# Swapping residues in an antibody Fv against an endonuclease

Target, endonuclease: MKWHVYMLRCSDDTIYTGITTDLNRRVEEHNSSLKGAKYTRTRRPTELIYSEQHEDKSSASKREHEIKKFSRVQKLGLLK

Starting Fv, each chain numbered sequentially: VH: QVQLQQPGSELVRPGASVKLSCKASGYAAKHLAIHWVKQRPGQGLEWIGNIQLLSGKTNYNEKFKRKATLTVDTSSNTAYMELSSLTSEDSAVYFCTVPIFIYWGQGTSVTVSS VL: DVVMTQTPLSLPVSLGDQASISCRSSQSLLNSNGDSSLHWYLQKPGQSPKLLIYKVSDRLSGVPDRFSGSGSGTDFTLKISRVEAEDLGVYFCSQSLGVQPTFGGGTKLEIK

Predicted starting complex, target first:
């Protein structure tokens, strides 16, 4: 099962980072259900801006933590 | 990297409709929204709306709700924008782009002429 | 809609000059992180817009350091310290707060 580390642009122009096994389902959850994150529920709509694949949850979680520490310039660098 | 392919130009008659394409390819393209932006000659940029490639969910600038219709063909990762009831005011270059507007198509020049 | 007002409309320069372009928004562009959602683009004839500066002051990779952005809230400035021929074209500011981005009317940087 492939894991994705992803970033969303929120309606207040902030960036949310998360992990999932299904990008389309997760983005839909962030935009339309109680299963989304607390942060994104008040900042809808959101849109995917970045993703990268990982072989397992451990690798994805480690990368997610790393990206959450990134500066804005570092996150922008990922989009290239 | 995301690449967006658009046809170069369309010549159309007043009152007709035109359907513009934006084919997305590359890195995770099918999961992104496609945004559409209008630029009239010598003028600024206007956001028309966006569409999610996988779900077909849309958001529109109210100004364009009765002018533009956004659709997708998920099998080809292609977004479409149909412009209806064309007038000279619709003569413009129409760009597609992705969040956060780093990657742009080359634009389609639409000329409405009798 | 958030209205973006750019001045000047046209900015004639000689190569090597400093150029300064102003952008003003009809409402504050601060987001919940305290960042202002104001960006700068350059569009050369026949090309799509290219993002130069993200959120006021962050230069995209490959953008020379002679480009600098500043400002906060509703008043923003793009400066080019020594204009080169490759810098000529039309500059746009934009805001991205909310669903609908809006753009300034553009400033044409051109040779005197």
């Amino acid at each position: 099962m492939k894991w994705h580390v992803y970033m969303l642009r929120c309606s207040d122009d902030t960036i949310y980072t998360g992990i999932t096994t299904d990008l389309n389902r997760r983005v839909e959850e962030h935009n339309s259900s109680l299963k989304g994150a607390k942060y994104t529920r008040t900042r809808r709509p959101t849109e995917l801006i970045y993703s990268e694949q990982h072989e397992d949850k451990s690798s994805a979680s480690k990368r997610e933590h790393e990206i959450k520490k990134f500066s804005r310039v570092q996150k922008l660098g990922l989009l290239k | 990297q995301v690449q967006l392919q658009q046809p170069g130009s369309e010549l159309v008659r007043p009152g007709a409709s035109v359907k513009l394409s934006c084919k997305a390819s590359g890195y995770a393209a099918k999961h992104l929204a496609i945004h559409w932006v209008k630029q009239r000659p010598g003028q600024g940029l206007e956001w028309i709306g966006n569409i999610q490639l996988l779900s077909g969910k849309t958001n529109y600038n109210e100004k364009f709700k009765r002018k533009a219709t956004l659709t997708v063909d998920t099998s080809s990762n292609t977004a479409y924008m149909e412009l209806s009831s064309l007038t000279s005011e619709d003569s413009a270059v129409y760009f597609c782009t992705v969040p956060i507007f780093i990657y742009w198509g080359q634009g389609t020049s639409v000329t409405v002429s009798s | 809609d958030v209205v973006m007002t750019q001045t000047p409309l046209s900015l004639p320069v000689s190569l090597g000059d400093q150029a300064s372009i102003s952008c003003r928004s009809s409402q504050s562009l601060l987001n919940s992180n305290g960042d202002s959602s104001l960006h700068w683009y350059l569009q050369k004839p026949g090309q799509s817009p290219k993002l130069l500066i993200y959120k006021v002051s962050d230069r995209l990779s490959g953008v020379p350091d002679r480009f600098s952005g500043s400002g906060s809230g509703t008043d923003f400035t793009l400066k080019i310290s020594r204009v080169e021929a490759e810098d000529l074209g039309v500059y746009f500011c934009s805001q991205s707060l909310g669903v609908q981005p809006t753009f300034g009317g553009g400033t044409k940087l051109e040779i005197k």

All structures and binding outcomes here are computed, and none is measured.

## Round 1: heavy-chain S55L

Problem: Is heavy-chain S55L, in CDR-H2, worth making?

Solution: Not for binding; no change is expected. Serine has no steady partner, while leucine rests against target N24. Neighboring heavy-chain L54 loses its own contact with that residue, so one contact may simply replace another. The starting design remains the parent, the best design so far.

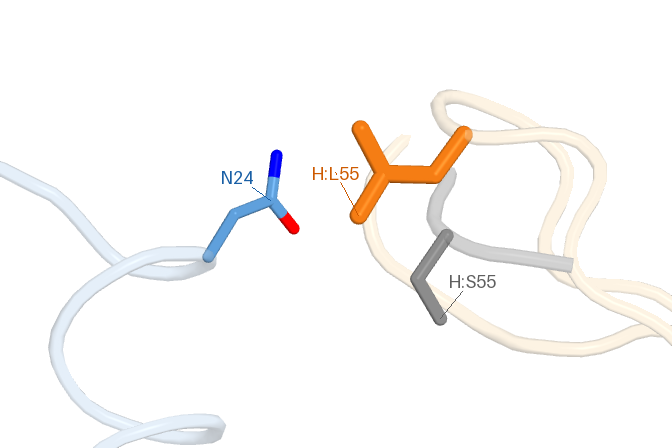
Heavy-chain S55L beside target N24, with the old side chain gray, the new one orange and the target blue. Each close-up shows one of several predicted models, with close polar atoms joined by dashes; some don't hold up in repeat predictions, and the text doesn't count them.

## Round 2: light-chain S37R

Problem: Does light-chain S37R, in CDR-L1, give a stronger or weaker binder than the parent?

Solution: A much weaker one is predicted. Serine hydrogen-bonds to target D13, whereas arginine bonds to the backbone of target S11. The pose shifts, and light-chain D35 loses its salt bridge to target R72. Despite a charge that suits the nearby aspartates, arginine is probably too long here. Serine stays.

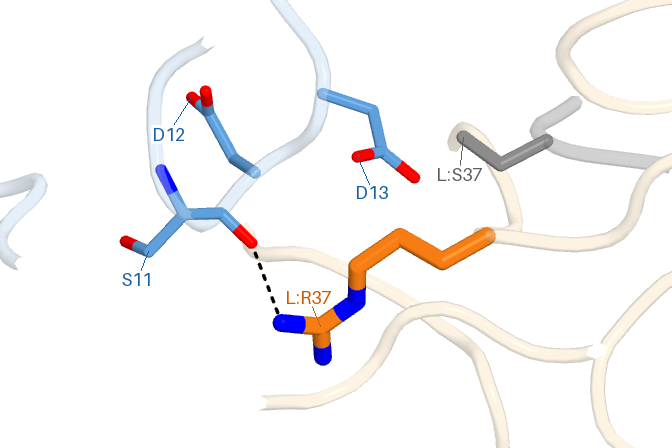
Light-chain S37R with target S11, D12 and D13.

## Round 3: light-chain Y54F

Problem: Would dropping the light-chain framework swap Y54F mean missing a better binder?

Solution: No, predicted binding is about the same. Both rings lie against target R72 and L76, and phenylalanine also meets D13. The hydroxyl appears dispensable, but the parent keeps tyrosine.

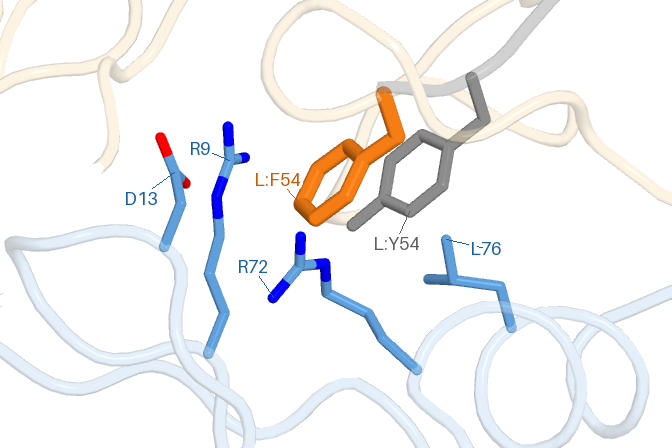
Light-chain Y54F with target R9, D13, R72 and L76.

## Round 4: light-chain L97K

Problem: Is light-chain L97K, in CDR-L3, worthwhile?

Solution: Not for binding, which is expected to hold level. Leucine touches target D12, while lysine only grazes target S11 and finds no acidic partner. This side chain seems to contribute little, and the parent stands.

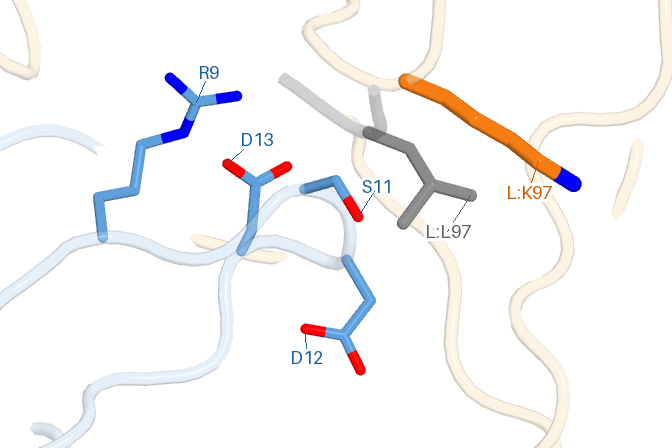
Light-chain L97K with target R9, S11, D12 and D13.

## Round 5: light-chain N31M

Problem: Which describes light-chain N31M, in CDR-L1: stronger or weaker?

Solution: Far weaker, by prediction. Asparagine hydrogen-bonds to the backbone of target D13 and touches T14. Methionine lies against target D12 and D13 without that bond, and a greasy side chain probably suits this acidic turn poorly. Asparagine is retained.

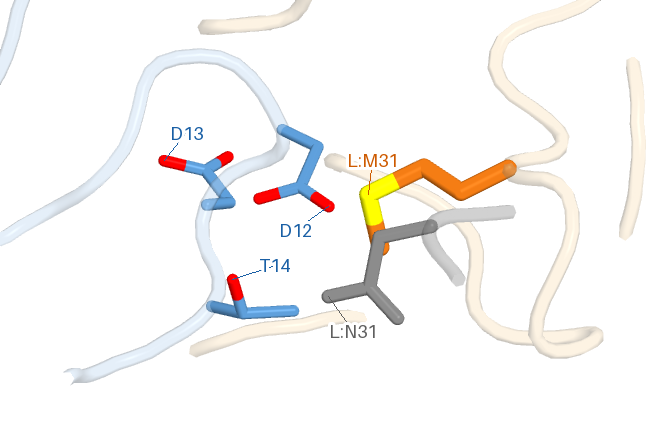
Light-chain N31M with target D12, D13 and T14.

## Round 6: light-chain S96R

Problem: If light-chain S96R, in CDR-L3, leaves the panel, is a better binder lost?

Solution: Yes, keep it; better binding is predicted. Arginine gives up serine's hydrogen bond to target D13, preserves the backbone bond to R9 and forms a salt bridge with E47. It also lies along target R9, where the new bridge and packing plausibly outweigh repulsion between like charges. This variant becomes the parent.

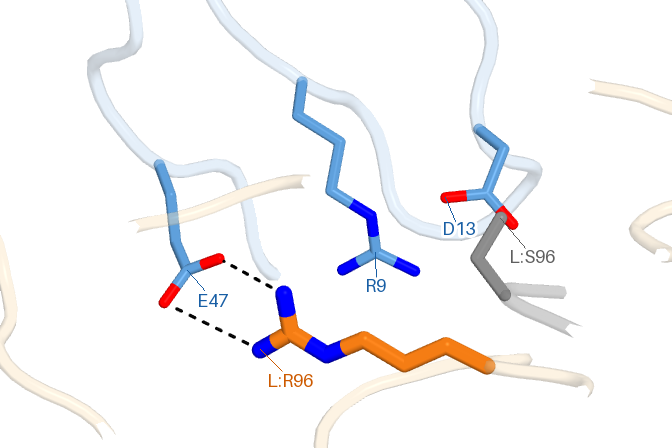
Light-chain S96R with target R9, D13 and E47.

## Round 7: light-chain D58S

Problem: Does light-chain D58S, in CDR-L2, pay off?

Solution: No change in binding is expected. Aspartate forms a salt bridge with target R72 and touches V73. Serine still holds that arginine through a hydrogen bond and packing, suggesting that a neutral polar group suffices. The parent keeps aspartate.

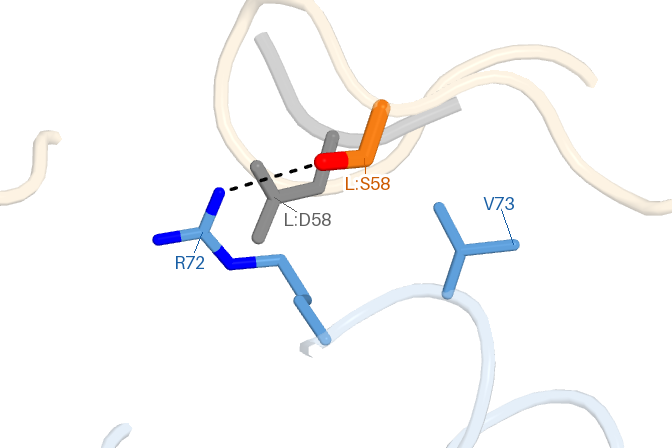
Light-chain D58S with target R72 and V73.

## Round 8: light-chain G98A

Problem: Is light-chain G98A, in CDR-L3, stronger or weaker than the parent?

Solution: Neither; modelled binding is equivalent. Glycine's backbone bonds to target R9 and S11 disappear, and alanine makes no lasting contact. Heavy-chain P99 regains target I49, which may compensate in part. The swap is not carried forward.

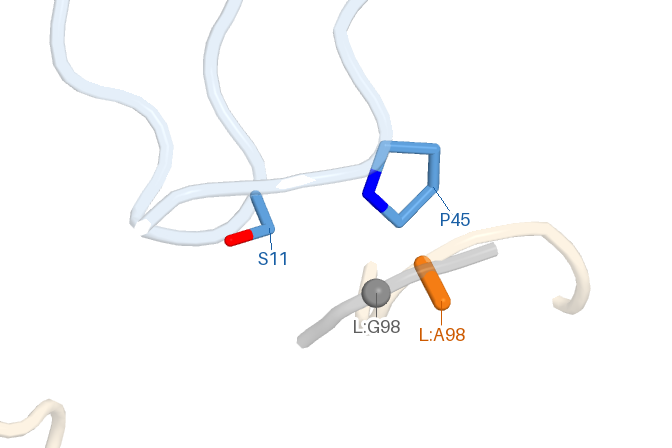
Light-chain G98A with target S11 and P45.

## Round 9: heavy-chain Y27W

Problem: Would skipping heavy-chain Y27W, in CDR-H1, overlook a better binder?

Solution: No, it is predicted to bind similarly. Tyrosine hydrogen-bonds to target H4 and the Q53 backbone, and touches S51 and E52. Tryptophan instead leans on target I49 and Y50, apparently an even trade of polar bonds for hydrophobic contact. Tyrosine stays.

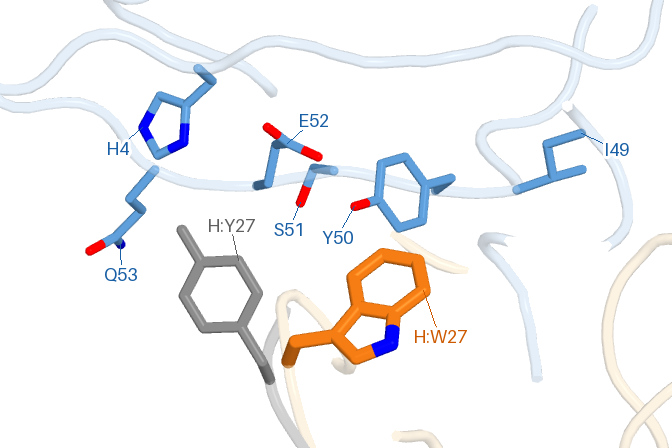
Heavy-chain Y27W with target H4 and I49 through Q53.

## Round 10: heavy-chain H31V

Problem: Is heavy-chain H31V, in CDR-H1, worth making?

Solution: Probably, yes. A gain in binding is predicted. Histidine touches target L23 and L48 and hydrogen-bonds to N24, yet valine has no steady partner, so its own contacts do not explain the gain. The smaller residue may let others settle: heavy-chain L32, L54 and P99 pick up target Y50, L23 and I49, respectively, though some other contacts go. The swap joins light-chain S96R in the parent.

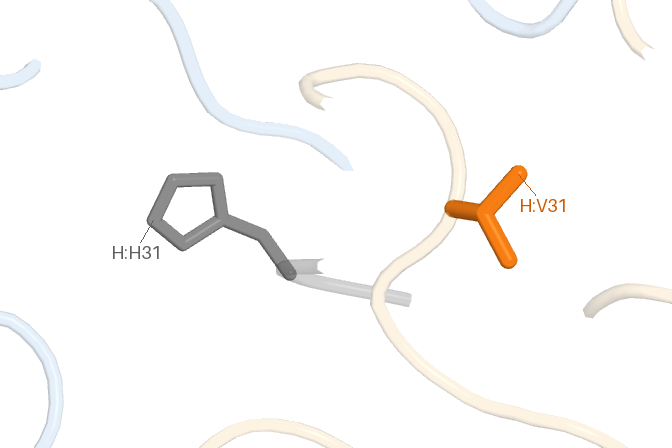
Heavy-chain H31V, with the old binder laid onto the new pose and no target residue near enough to draw.

## Round 11: light-chain S37P

Problem: Does light-chain S37P, in CDR-L1, strengthen or weaken binding?

Solution: Predicted binding weakens sharply. Proline still touches target D13 but cannot donate serine's hydrogen bond, and the bridge from light-chain D35 to target R72 breaks. Its rigid ring may also distort the loop. The parent stands.

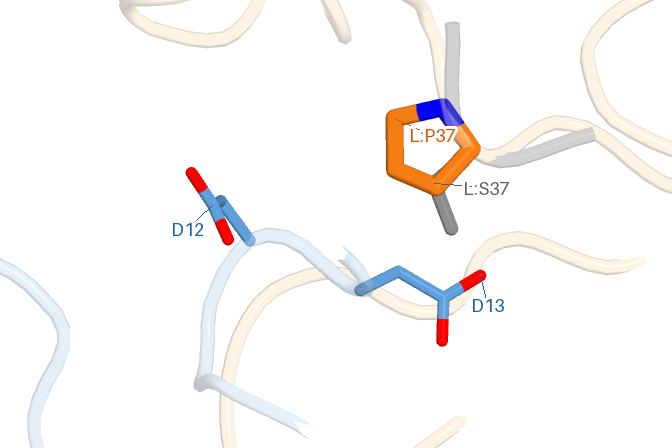
Light-chain S37P with target D12 and D13.

## Round 12: light-chain D35N

Problem: Would dropping light-chain D35N, in CDR-L1, forfeit a better binder?

Solution: No, drop it; computed binding falls steeply. Asparagine has nearly aspartate's shape but no charge, and the salt bridge to target R72 vanishes. Light-chain S32 and N33 also lose hydrogen bonds to target R43 and Y39. Since round 1 loses the same bridge without penalty, the cost may involve the wider loop.

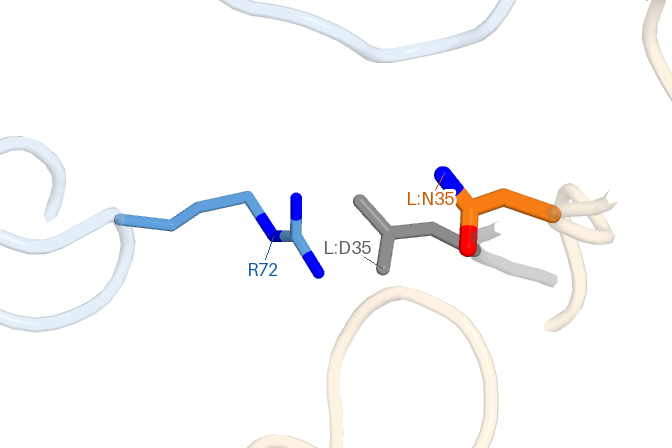
Light-chain D35N with target R72.

## Round 13: heavy-chain L54M

Problem: Is heavy-chain L54M, in CDR-H2, worthwhile?

Solution: Probably not; binding is predicted to fall a long way. Leucine touches target L23, and methionine reaches both L23 and N24. Light-chain N33 loses its bond to target Y39, but the contacts do not readily explain so large a drop. Leucine stays.

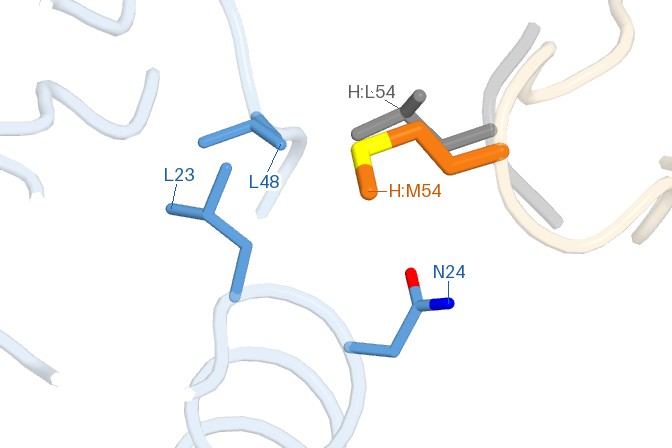
Heavy-chain L54M with target L23, N24 and L48.

## Round 14: light-chain G98W

Problem: Stronger or weaker: which fits light-chain G98W, in CDR-L3?

Solution: Much weaker, as modelled. Tryptophan keeps glycine's backbone bonds to target R9 and S11 and adds packing against S11, while light-chain N33 loses its bond to target Y39. These contacts leave the large loss unexplained. Because alanine is tolerated in an earlier parent, strain from bulk is a reasonable guess. Glycine is retained.

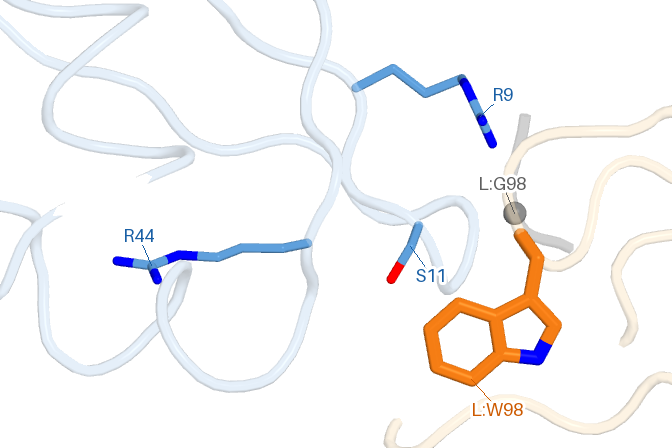
Light-chain G98W with target R9, S11 and R44.

## Round 15: heavy-chain L32E

Problem: Would omitting heavy-chain L32E, in CDR-H1, mean missing a better binder?

Solution: No, leave it out; a large decline is predicted. Leucine covers target strand residues L48, I49 and Y50. Glutamate abandons them for a salt bridge with target R9, and the pose shifts. The charge pair apparently cannot replace that hydrophobic packing.

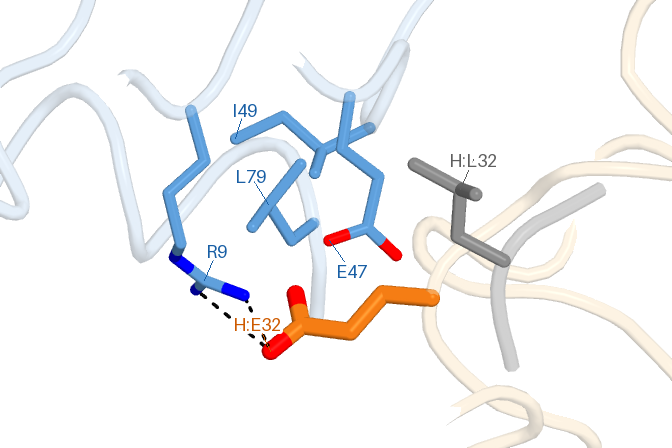
Heavy-chain L32E with target R9, E47, I49 and L79, the old binder laid onto the new pose.

## Round 16: heavy-chain I100V

Problem: Does heavy-chain I100V, in CDR-H3, pay off?

Solution: Not for binding; it is expected to stay much the same. Isoleucine touches target R9, I49, L76 and L79. Valine, one carbon smaller, keeps only the two helix leucines, which may be the contacts that matter. The parent keeps isoleucine.

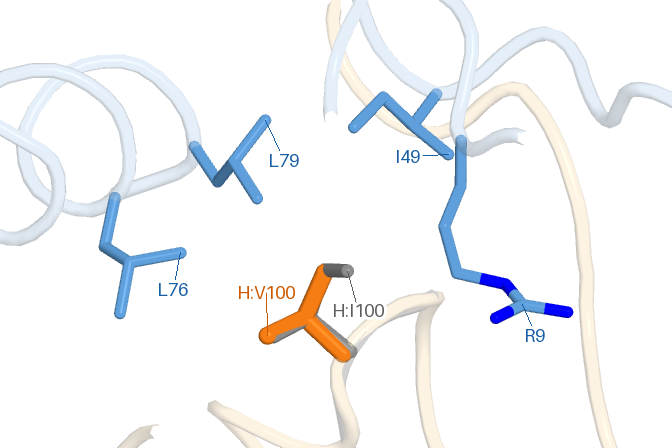
Heavy-chain I100V with target R9, I49, L76 and L79.

## Round 17: light-chain S37G

Problem: Is light-chain S37G, in CDR-L1, a stronger or weaker binder than the parent?

Solution: A weaker one is predicted. Glycine loses the hydrogen bond to target D13 and scarcely reaches it, while the loop's links to target R43, Y39 and R72 break. Arginine, proline and glycine all forfeit the bond to target D13, suggesting that serine's hydroxyl matters as well as its size. Serine stays.

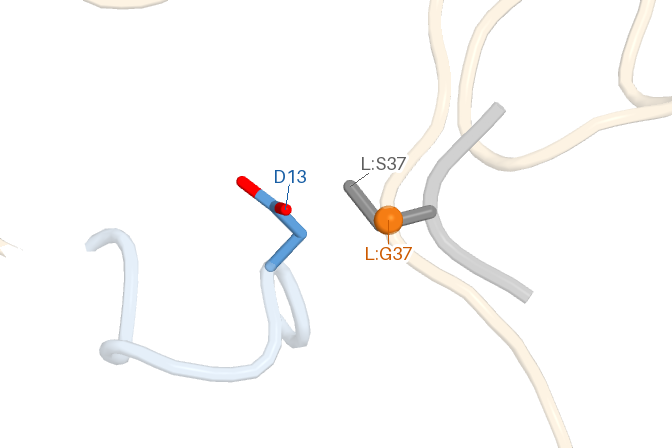
Light-chain S37G with target D13.

## Round 18: heavy-chain L32A

Problem: If heavy-chain L32A, in CDR-H1, leaves the panel, is a better binder lost?

Solution: No, drop it; predicted binding is far weaker. Alanine still meets target L48 and I49 but misses Y50, and CDR-L1 loses links to target R43, Y39 and R72. Together with the glutamate result, this suggests that the strand needs a sizeable hydrophobic partner.

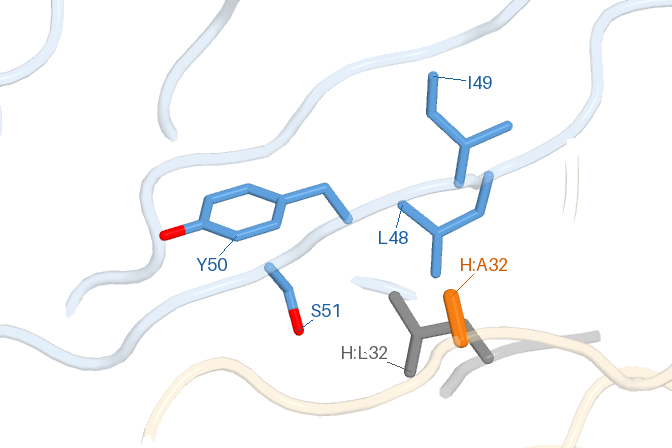
Heavy-chain L32A with target L48, I49, Y50 and S51.

## Light-chain S96R with heavy-chain H31V

The best design carries these two swaps and is predicted to bind far better than the start, with a confidently modelled interface.

Final sequence: VH: QVQLQQPGSELVRPGASVKLSCKASGYAAKVLAIHWVKQRPGQGLEWIGNIQLLSGKTNYNEKFKRKATLTVDTSSNTAYMELSSLTSEDSAVYFCTVPIFIYWGQGTSVTVSS VL: DVVMTQTPLSLPVSLGDQASISCRSSQSLLNSNGDSSLHWYLQKPGQSPKLLIYKVSDRLSGVPDRFSGSGSGTDFTLKISRVEAEDLGVYFCSQRLGVQPTFGGGTKLEIK

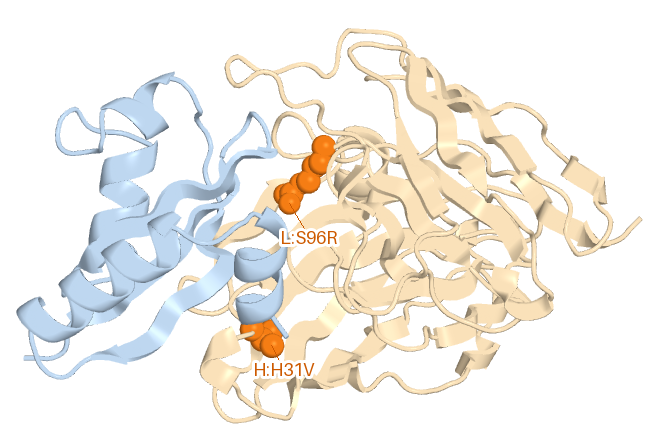
The whole final complex, target pale blue and binder pale orange, with light-chain S96R and heavy-chain H31V as orange spheres.

## What this target wants

From the heavy chain, the predictions favor hydrophobic packing: leucine at 32 against target L48 through Y50, leucine at 54 against target L23, and isoleucine or valine at 100 against target L76 and L79. They prefer valine to histidine at heavy-chain 31, perhaps for the room it leaves.

From the light chain, they favor well-placed polar groups: asparagine at 31 for the target backbone around D12 and D13, serine at 37 for target D13, aspartate at 35 for target R72, and arginine at 96 for target E47.

They disfavor losing those CDR-L1 polar groups, putting a bulky residue at light-chain 98, shrinking or charging heavy-chain L32, and placing methionine at heavy-chain 54. An extra contact or salt bridge does not by itself ensure better predicted binding.